User: The target is a bacterial glycosyltransferase 2-like domain-containing protein.

Target sequence: MWLRDTQLDQGKPEMRVSIVTISYNQARFLEQAIRSVINQDYPDIEYIVVDPGSTDGSRGIIEKYQNRIDKIIFDPDEGPADGLNKGFAHATGDIFGFINADIIYYLER

Starting antibody Fv, with heavy (HC) and light (LC) chains each numbered sequentially: VH: QVQLQQPGTDLVKPGASVKLSCKASGYTVTSYPMHWVKQRPGQGLEWIGNINPFSGLINQNEKFKNKATLTVDKSSSTAYMHLSSLTSEDSAVYYCAITRTKLYYWGQGTTLTVSS VL: DIVMTQSQKFMSTSVGDRVSVTCKASQNDVLYFAWYQQKPGQSPKALIYSFTNRHSGVPDRFTGSGSGTDFTLTISDVQSEDLTEYFCEQDNSSTITFGGGTKLEIK

A model of the two together, with the target as the first chain:
Amino acid sequence: MWLRDTQLDQGKPEMRVSIVTISYNQARFLEQAIRSVINQDYPDIEYIVVDPGSTDGSRGIIEKYQNRIDKIIFDPDEGPADGLNKGFAHATGDIFGFINADIIYYLER
Amino acid sequence: QVQLQQPGTDLVKPGASVKLSCKASGYTVTSYPMHWVKQRPGQGLEWIGNINPFSGLINQNEKFKNKATLTVDKSSSTAYMHLSSLTSEDSAVYYCAITRTKLYYWGQGTTLTVSS
Amino acid sequence: DIVMTQSQKFMSTSVGDRVSVTCKASQNDVLYFAWYQQKPGQSPKALIYSFTNRHSGVPDRFTGSGSGTDFTLTISDVQSEDLTEYFCEQDNSSTITFGGGTKLEIK
């Protein structure tokens, strides 16, 4: 606070948004998903990325962006729902959302 | 409220090592990466690297790869930076910082002096 | 590494003036950008995050602009407390680099 002694702090506590990205062998779309989150201008984002064992270069992509990812989970999981559950188990936000590299998922199902 | 507590000064001899500390309070230490930044007198800021206490991942400026080692003790909520083989070029103010969108908090810095 | 150049180390201004501090990236690879203020003997204080957004509690007279490789911090209606040093920061998500700094001084 720069002018605390002359100004009331009228900022409402901003709600924290926790965003989870799950990734399993979706390297083709993962970078775009990560960039869409890290380029958000919302002031209070907690970003969590879950990759249970990709072998397609996804891990290298996640590590490339690790400066802007708050929590990275590499633990094995039992599918997409379990990956989301693992991500959200570590979420501290007031509002939860997810952005997945799931365009491959929709197209291949 | 978030605080990053650093000792104010440290004086060491050339060739020695030092372990600088940064104690976090007012938030859960595993929530965000801890960054370390160097500022020599009259000079700008130089990023050393960060450690993510949740994942254990370290990302470090290649310039400091053989100079600085980053660790975190989760039980005491304290980040550490070990600097080895000290020379006069290591004399600087060293900051720890959280640099996420909302949580821009900097420690007050430790002034390290390397002198005979 | 992306080199961030603040071409003017010193700028003279007066209270009430409008001043622009510039920062240029060596590559078009900047994914995150911020401006900081640092007063003598103090740690840096965040002004602008995510290229253009003012941090909470930062006065409206501070405006961040620019994209790609050219970034500007504009201070309208300069106040005496603004006569200090400003640094830009980029993060390409692998390596963070800072500009060399620009000191605003009274004319």

Advisor: Every structure and outcome here comes from computation, and none from a binding measurement.

User: What does LC I96L do in the first trial?

Advisor: Computed binding stays about the same, so the starting design remains the template, the best design so far. Either side chain only grazes target N67 from CDR-L3. LC D91 loses its packing against target R68, at no evident cost.

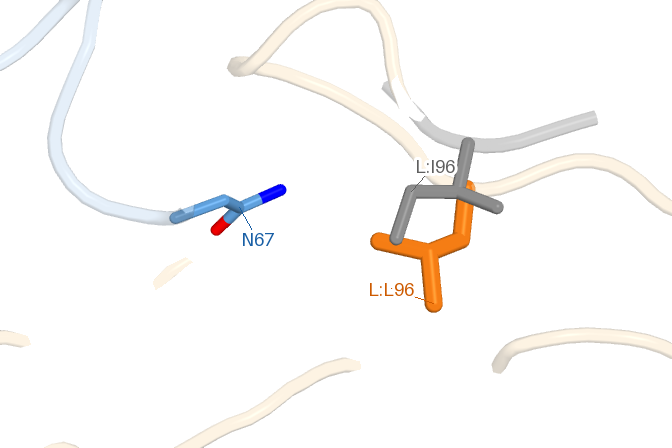
LC I96L near target N67, with the old side chain in gray, the new one in orange and target residues in blue. In every panel, a dashed line is a polar contact in that particular model; the description keeps to bonds found in a majority of the models.

User: What about LC S93T?

Advisor: It is predicted to bind about as well as the template and is not kept. Serine and threonine both rest against target K64 and Y65, so the added methyl group seems to offer this CDR-L3 position nothing new.

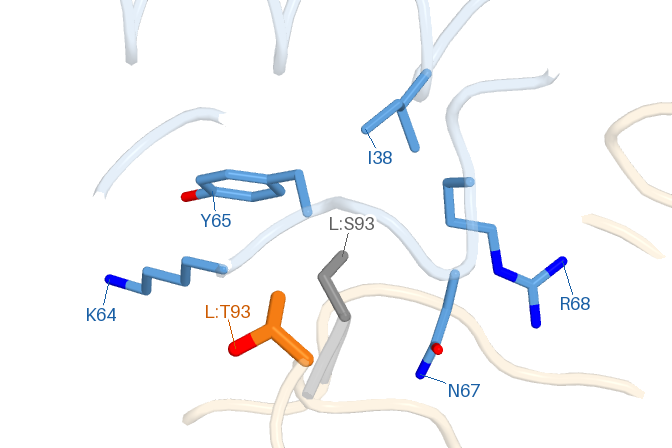
LC S93T with target I38, K64, Y65, N67 and R68.

User: And HC L103N?

Advisor: Predicted binding is essentially unchanged, and the template stays. Neither residue makes a lasting target contact from this part of CDR-H3. Elsewhere, LC S93 gains a backbone hydrogen bond with target N67, while HC L57 leaves target Q66.

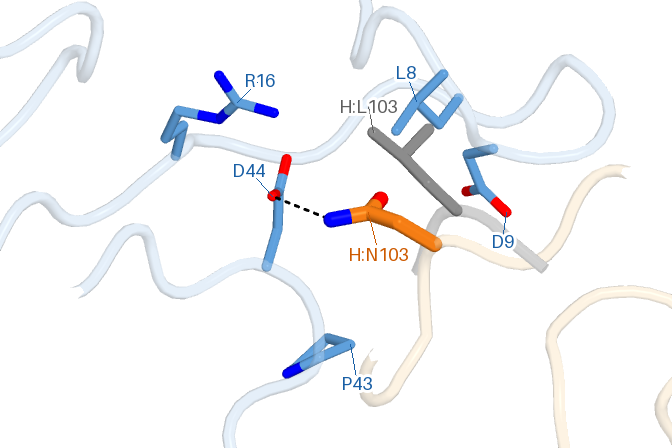
HC L103N with target L8, D9, R16, P43 and D44.

User: How does HC P33R fare?

Advisor: It is predicted to bind more tightly and becomes the template. The CDR-H1 proline only brushes target I69 and D70, whereas arginine lies against target Q66 and N67 and hydrogen bonds to the side chain and backbone of Q66. HC L57 moves from target Q66 to I72, LC S93 gains contacts with target N67 and R68, and LC Y49 leaves target P43. The benefit may come from arginine's reach, from removing proline's backbone constraint, or from both.

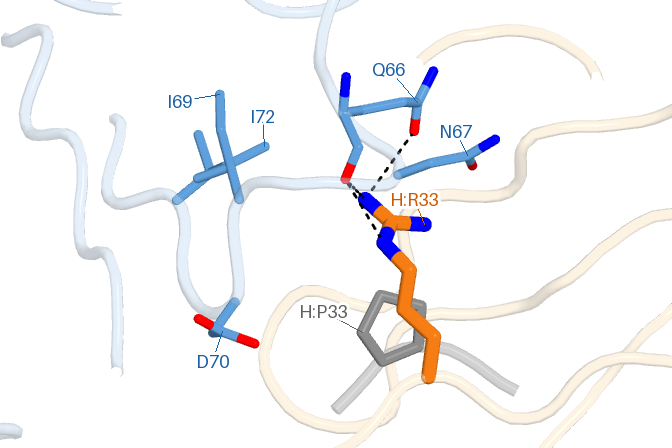
HC P33R with target Q66, N67, I69, D70 and I72.

User: What happens with HC Y105D?

Advisor: Computed binding goes down sharply, so the edit is dropped. Neither residue holds a steady target contact, yet the pose shifts. HC R100 loses its hydrogen bond to the backbone of target I45 and forms a salt bridge with target D44. The tyrosine may support the shape of CDR-H3, though direct contacts don't explain the loss.

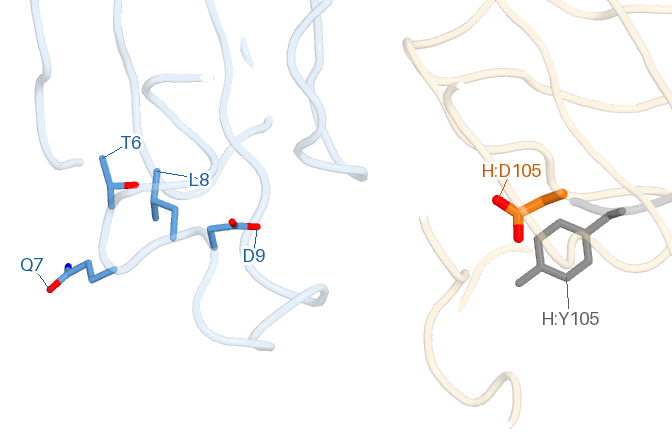
HC Y105D with target T6, Q7, L8 and D9.

User: What about HC R33K + HC L57W + LC L31Q together?

Advisor: This variant is predicted to bind far worse, and the template stands. In the template, HC R33 engages target Q66 and N67, HC L57 touches target I72, and LC L31 sits against target Y65. The variant has no reliable modelled placement, so its contacts are unknown and no single edit can be blamed.

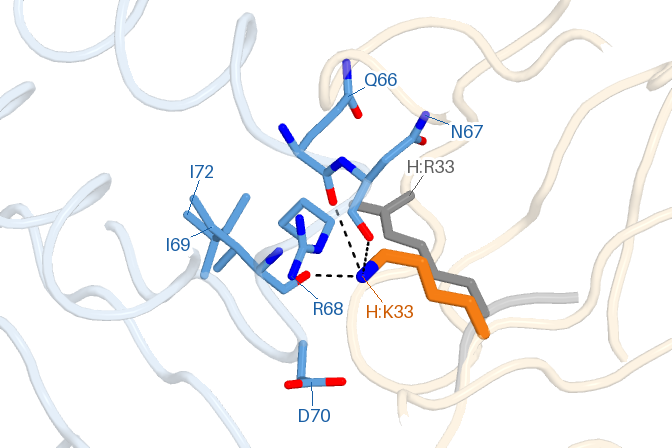
HC R33K with target Q66, N67, R68, I69, D70 and I72.

User: Does HC I58P change anything?

Advisor: Computed binding holds about level, and the edit is left behind. Isoleucine and proline alike barely reach target Q66 from CDR-H2. LC S94 gains a hydrogen bond from its backbone to target N67, while HC L57 loses its contact with target I72.

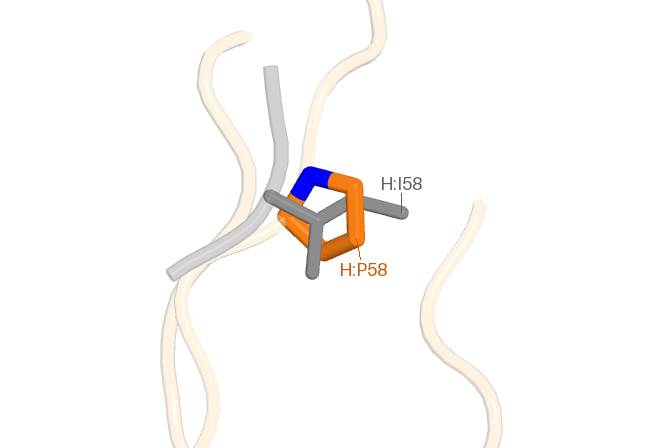
HC I58P, with no target residue near enough to be drawn.

User: What does LC S93G do?

Advisor: It is predicted to stabilize the complex and is carried forward. Serine hydrogen bonds to the backbones of target K64 and N67 and leans on Y65 and R68. With glycine the pose shifts, and its backbone pairs with those of target Q66 and N67, while LC S94 pairs with the backbone of target K64. Since threonine makes no difference here, the likely advantage is that having no side chain lets CDR-L3 fit the target's main chain more closely.

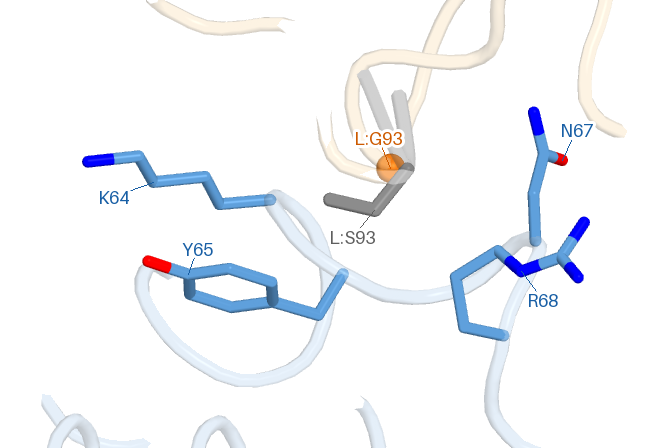
LC S93G with target K64, Y65, N67 and R68.

User: How about HC T101N?

Advisor: The design is predicted to bind more weakly, so threonine stays. It lightly touches target P43 and R68, and asparagine is just as marginal beside P43 and D44. The bigger change is next door, where HC R100 loses its bond to the target I45 backbone and its salt bridge with target D70. A new hydrogen bond from HC K102 to the target Q40 backbone apparently cannot compensate.

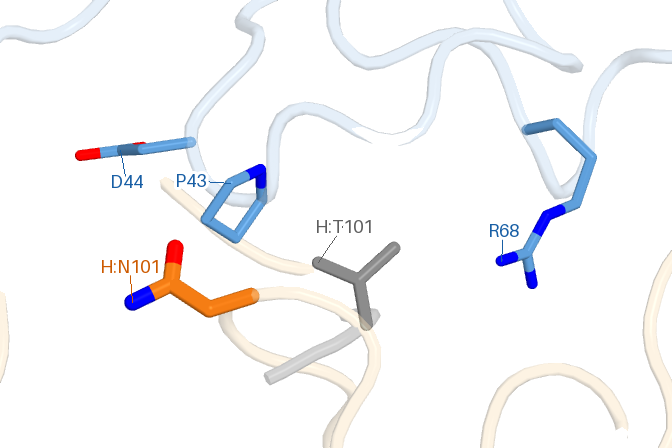
HC T101N with target P43, D44 and R68.

User: What comes of HC F54Y + LC N92Q + LC I96N?

Advisor: Computed binding falls a long way, and none of the edits is kept. HC F54 in CDR-H2 lies against target K71, I73 and H90. Tyrosine adds a hydrogen bond to H90 but gives up the nonpolar contact with I73. LC Q92, like the asparagine before it, hardly touches target K64, and LC N96 gains a hydrogen bond to target N67. New polar bonds may fail to repay the cost of shedding water, but this trial cannot separate the edits.

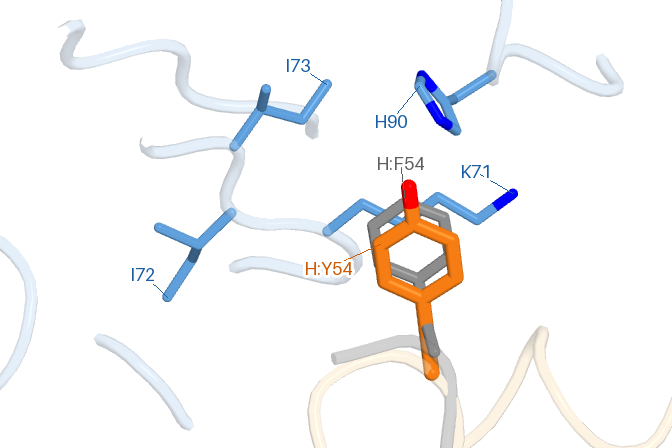
HC F54Y with target K71, I72, I73 and H90.

User: And LC Y32L?

Advisor: It is predicted to destabilize the complex severely, leaving the template as it is. The CDR-L1 tyrosine lies against target R68. Leucine touches both R68 and target I38, but the pose shifts. HC T101 gains bonds to target I45 and R68, while HC R100 loses its hold on target I45 and D70. An aromatic face suits arginine's flat, charged end, so the ring may help set the binder's orientation.

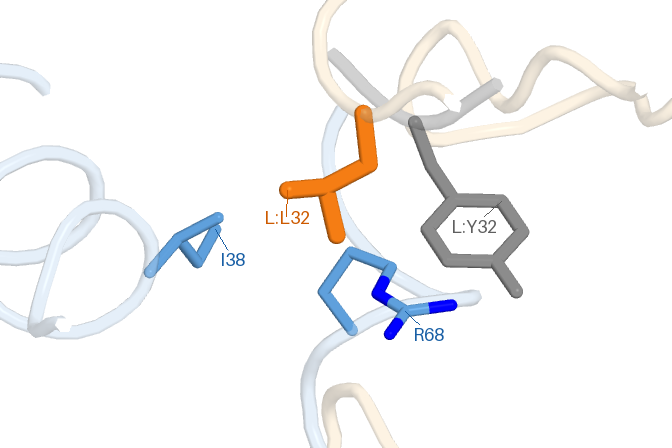
LC Y32L with target I38 and R68.

User: What is the result of HC S31D + HC Y32W + HC T99L?

Advisor: Computed binding goes up, and all three edits enter the template. HC S31 barely meets the target, whereas aspartate forms a salt bridge with target K71, despite the like charge of target E46 nearby. HC W32 gives up tyrosine's hydrogen bond to target R16 and only skims R16 and D70. HC L99 just reaches target R68, where threonine has no steady contact. In addition, HC R100 gains a salt bridge with target D44, and HC T101 a hydrogen bond to target R68. Better charge pairing is a plausible reason, but the credit belongs to the set.

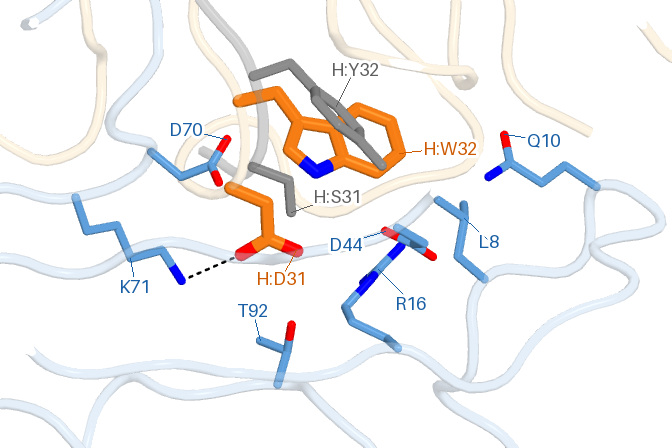
HC S31D + HC Y32W with target L8, Q10, R16, D44, D70, K71 and T92.

User: What does HC R33V do to this template?

Advisor: It is predicted to bind about equally well, so arginine remains. Valine only brushes target I69, losing arginine's bonds to the backbones of target Q66 and I69 and its packing on Q66 and N67. Meanwhile, HC K102 pairs with the target P43 backbone, and LC D29 forms a salt bridge with target R35. These may offset the loss, or the earlier gain may owe more to removing proline than to adding arginine.

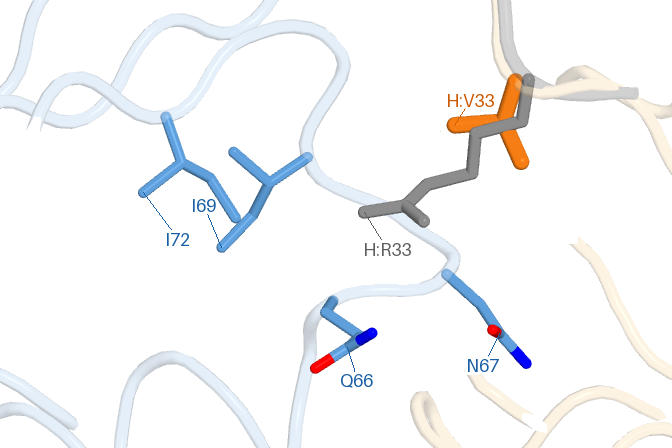
HC R33V with target Q66, N67, I69 and I72.

User: What about HC S55H?

Advisor: There is no real change in predicted binding, and the template is retained. Histidine settles against target I72, which serine barely reaches from CDR-H2. Extra contact at this spot seems to count for little.

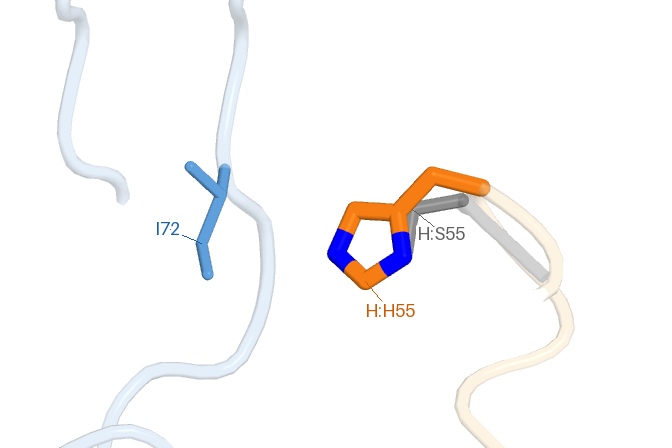
HC S55H with target I72.

User: And LC N92T?

Advisor: Computed binding is much the same, so the edit is not adopted. Both residues make only glancing contact with target K64, which suggests that neither contributes much directly.

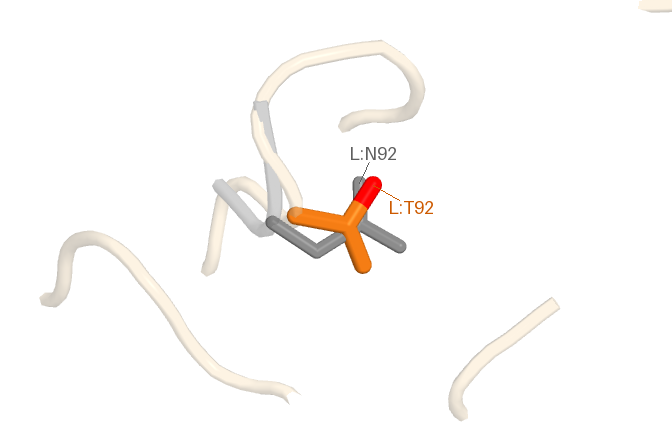
LC N92T, with no target residue within drawing range.

User: How does LC Y49I + LC D91N + LC I96N turn out?

Advisor: It is predicted to bind far more weakly and is discarded. In the template, the framework residue LC Y49 rests on target P43 and LC I96 grazes target N67, while LC D91 hydrogen bonds to N67 and forms a salt bridge with target R68. No dependable pose emerges for the variant. Removing the charge that pairs with R68 is a reasonable suspect, but LC I96N appears in another heavily weakened variant too, and none of these edits is tested alone.

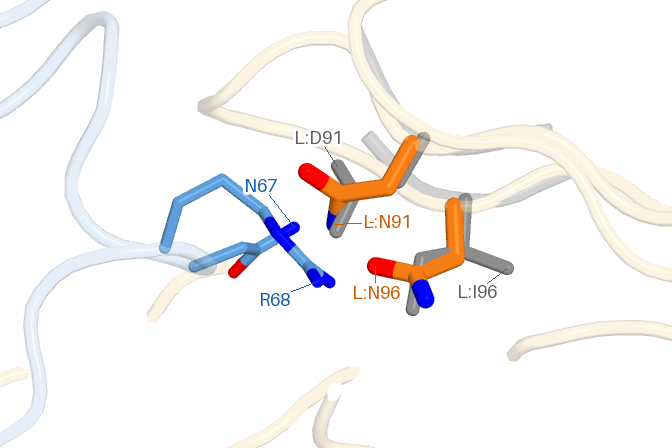
LC D91N + LC I96N laid onto the template's pose, with target N67 and R68.

User: Which design is best overall?

Advisor: The best carries HC S31D + HC Y32W + HC P33R + HC T99L + LC S93G. It is predicted to bind far better than the start, and its modelled interface is confident.

Final sequence: VH: QVQLQQPGTDLVKPGASVKLSCKASGYTVTDWRMHWVKQRPGQGLEWIGNINPFSGLINQNEKFKNKATLTVDKSSSTAYMHLSSLTSEDSAVYYCAILRTKLYYWGQGTTLTVSS VL: DIVMTQSQKFMSTSVGDRVSVTCKASQNDVLYFAWYQQKPGQSPKALIYSFTNRHSGVPDRFTGSGSGTDFTLTISDVQSEDLTEYFCEQDNGSTITFGGGTKLEIK

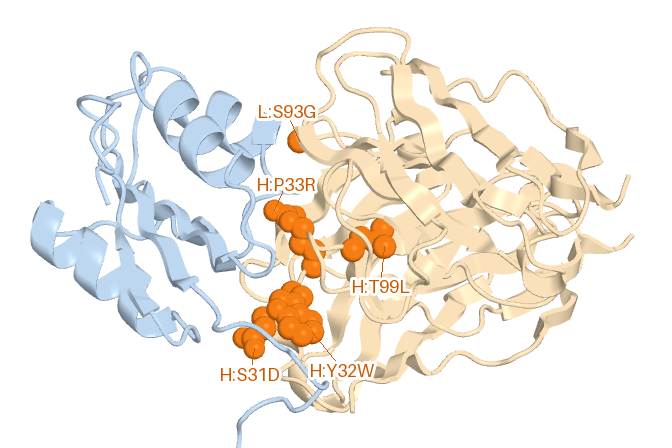
The whole final complex, with the target in pale blue, the binder in pale orange and side chains that differ from the start as orange spheres.

User: What does this target want from a binder?

Advisor: The predictions favor a close fit along the target stretch from K64 to K71. Glycine at LC 93 lets it and LC S94 pair with the target backbone, while HC N50, N52 and N59 supply polar side chains for target N67 and the D70 backbone. Target R68 is met by an acid, LC D91, and an aromatic ring, LC Y32. At HC 33, arginine is favored over proline, though valine does as well in the later template.

Around that center, the best model pairs opposite charges: HC D31 with target K71, HC R100 with target D44 and D70, and HC K102 with target E14. Nonpolar contact comes from HC F54 on target I73 and H90, LC L31 on target Y65, and LC Y49 on target P43. Many of these roles are inferred from contacts alone.

The substitutions tried singly at HC 55, 58 and 103 and LC 92 and 96 make little predicted difference. The predictions argue against leucine at LC 32, aspartate at HC 105 and asparagine at HC 101. Each costs HC R100 its bond to the target I45 backbone, so they favor keeping that arginine in place, even over gaining new contacts nearby.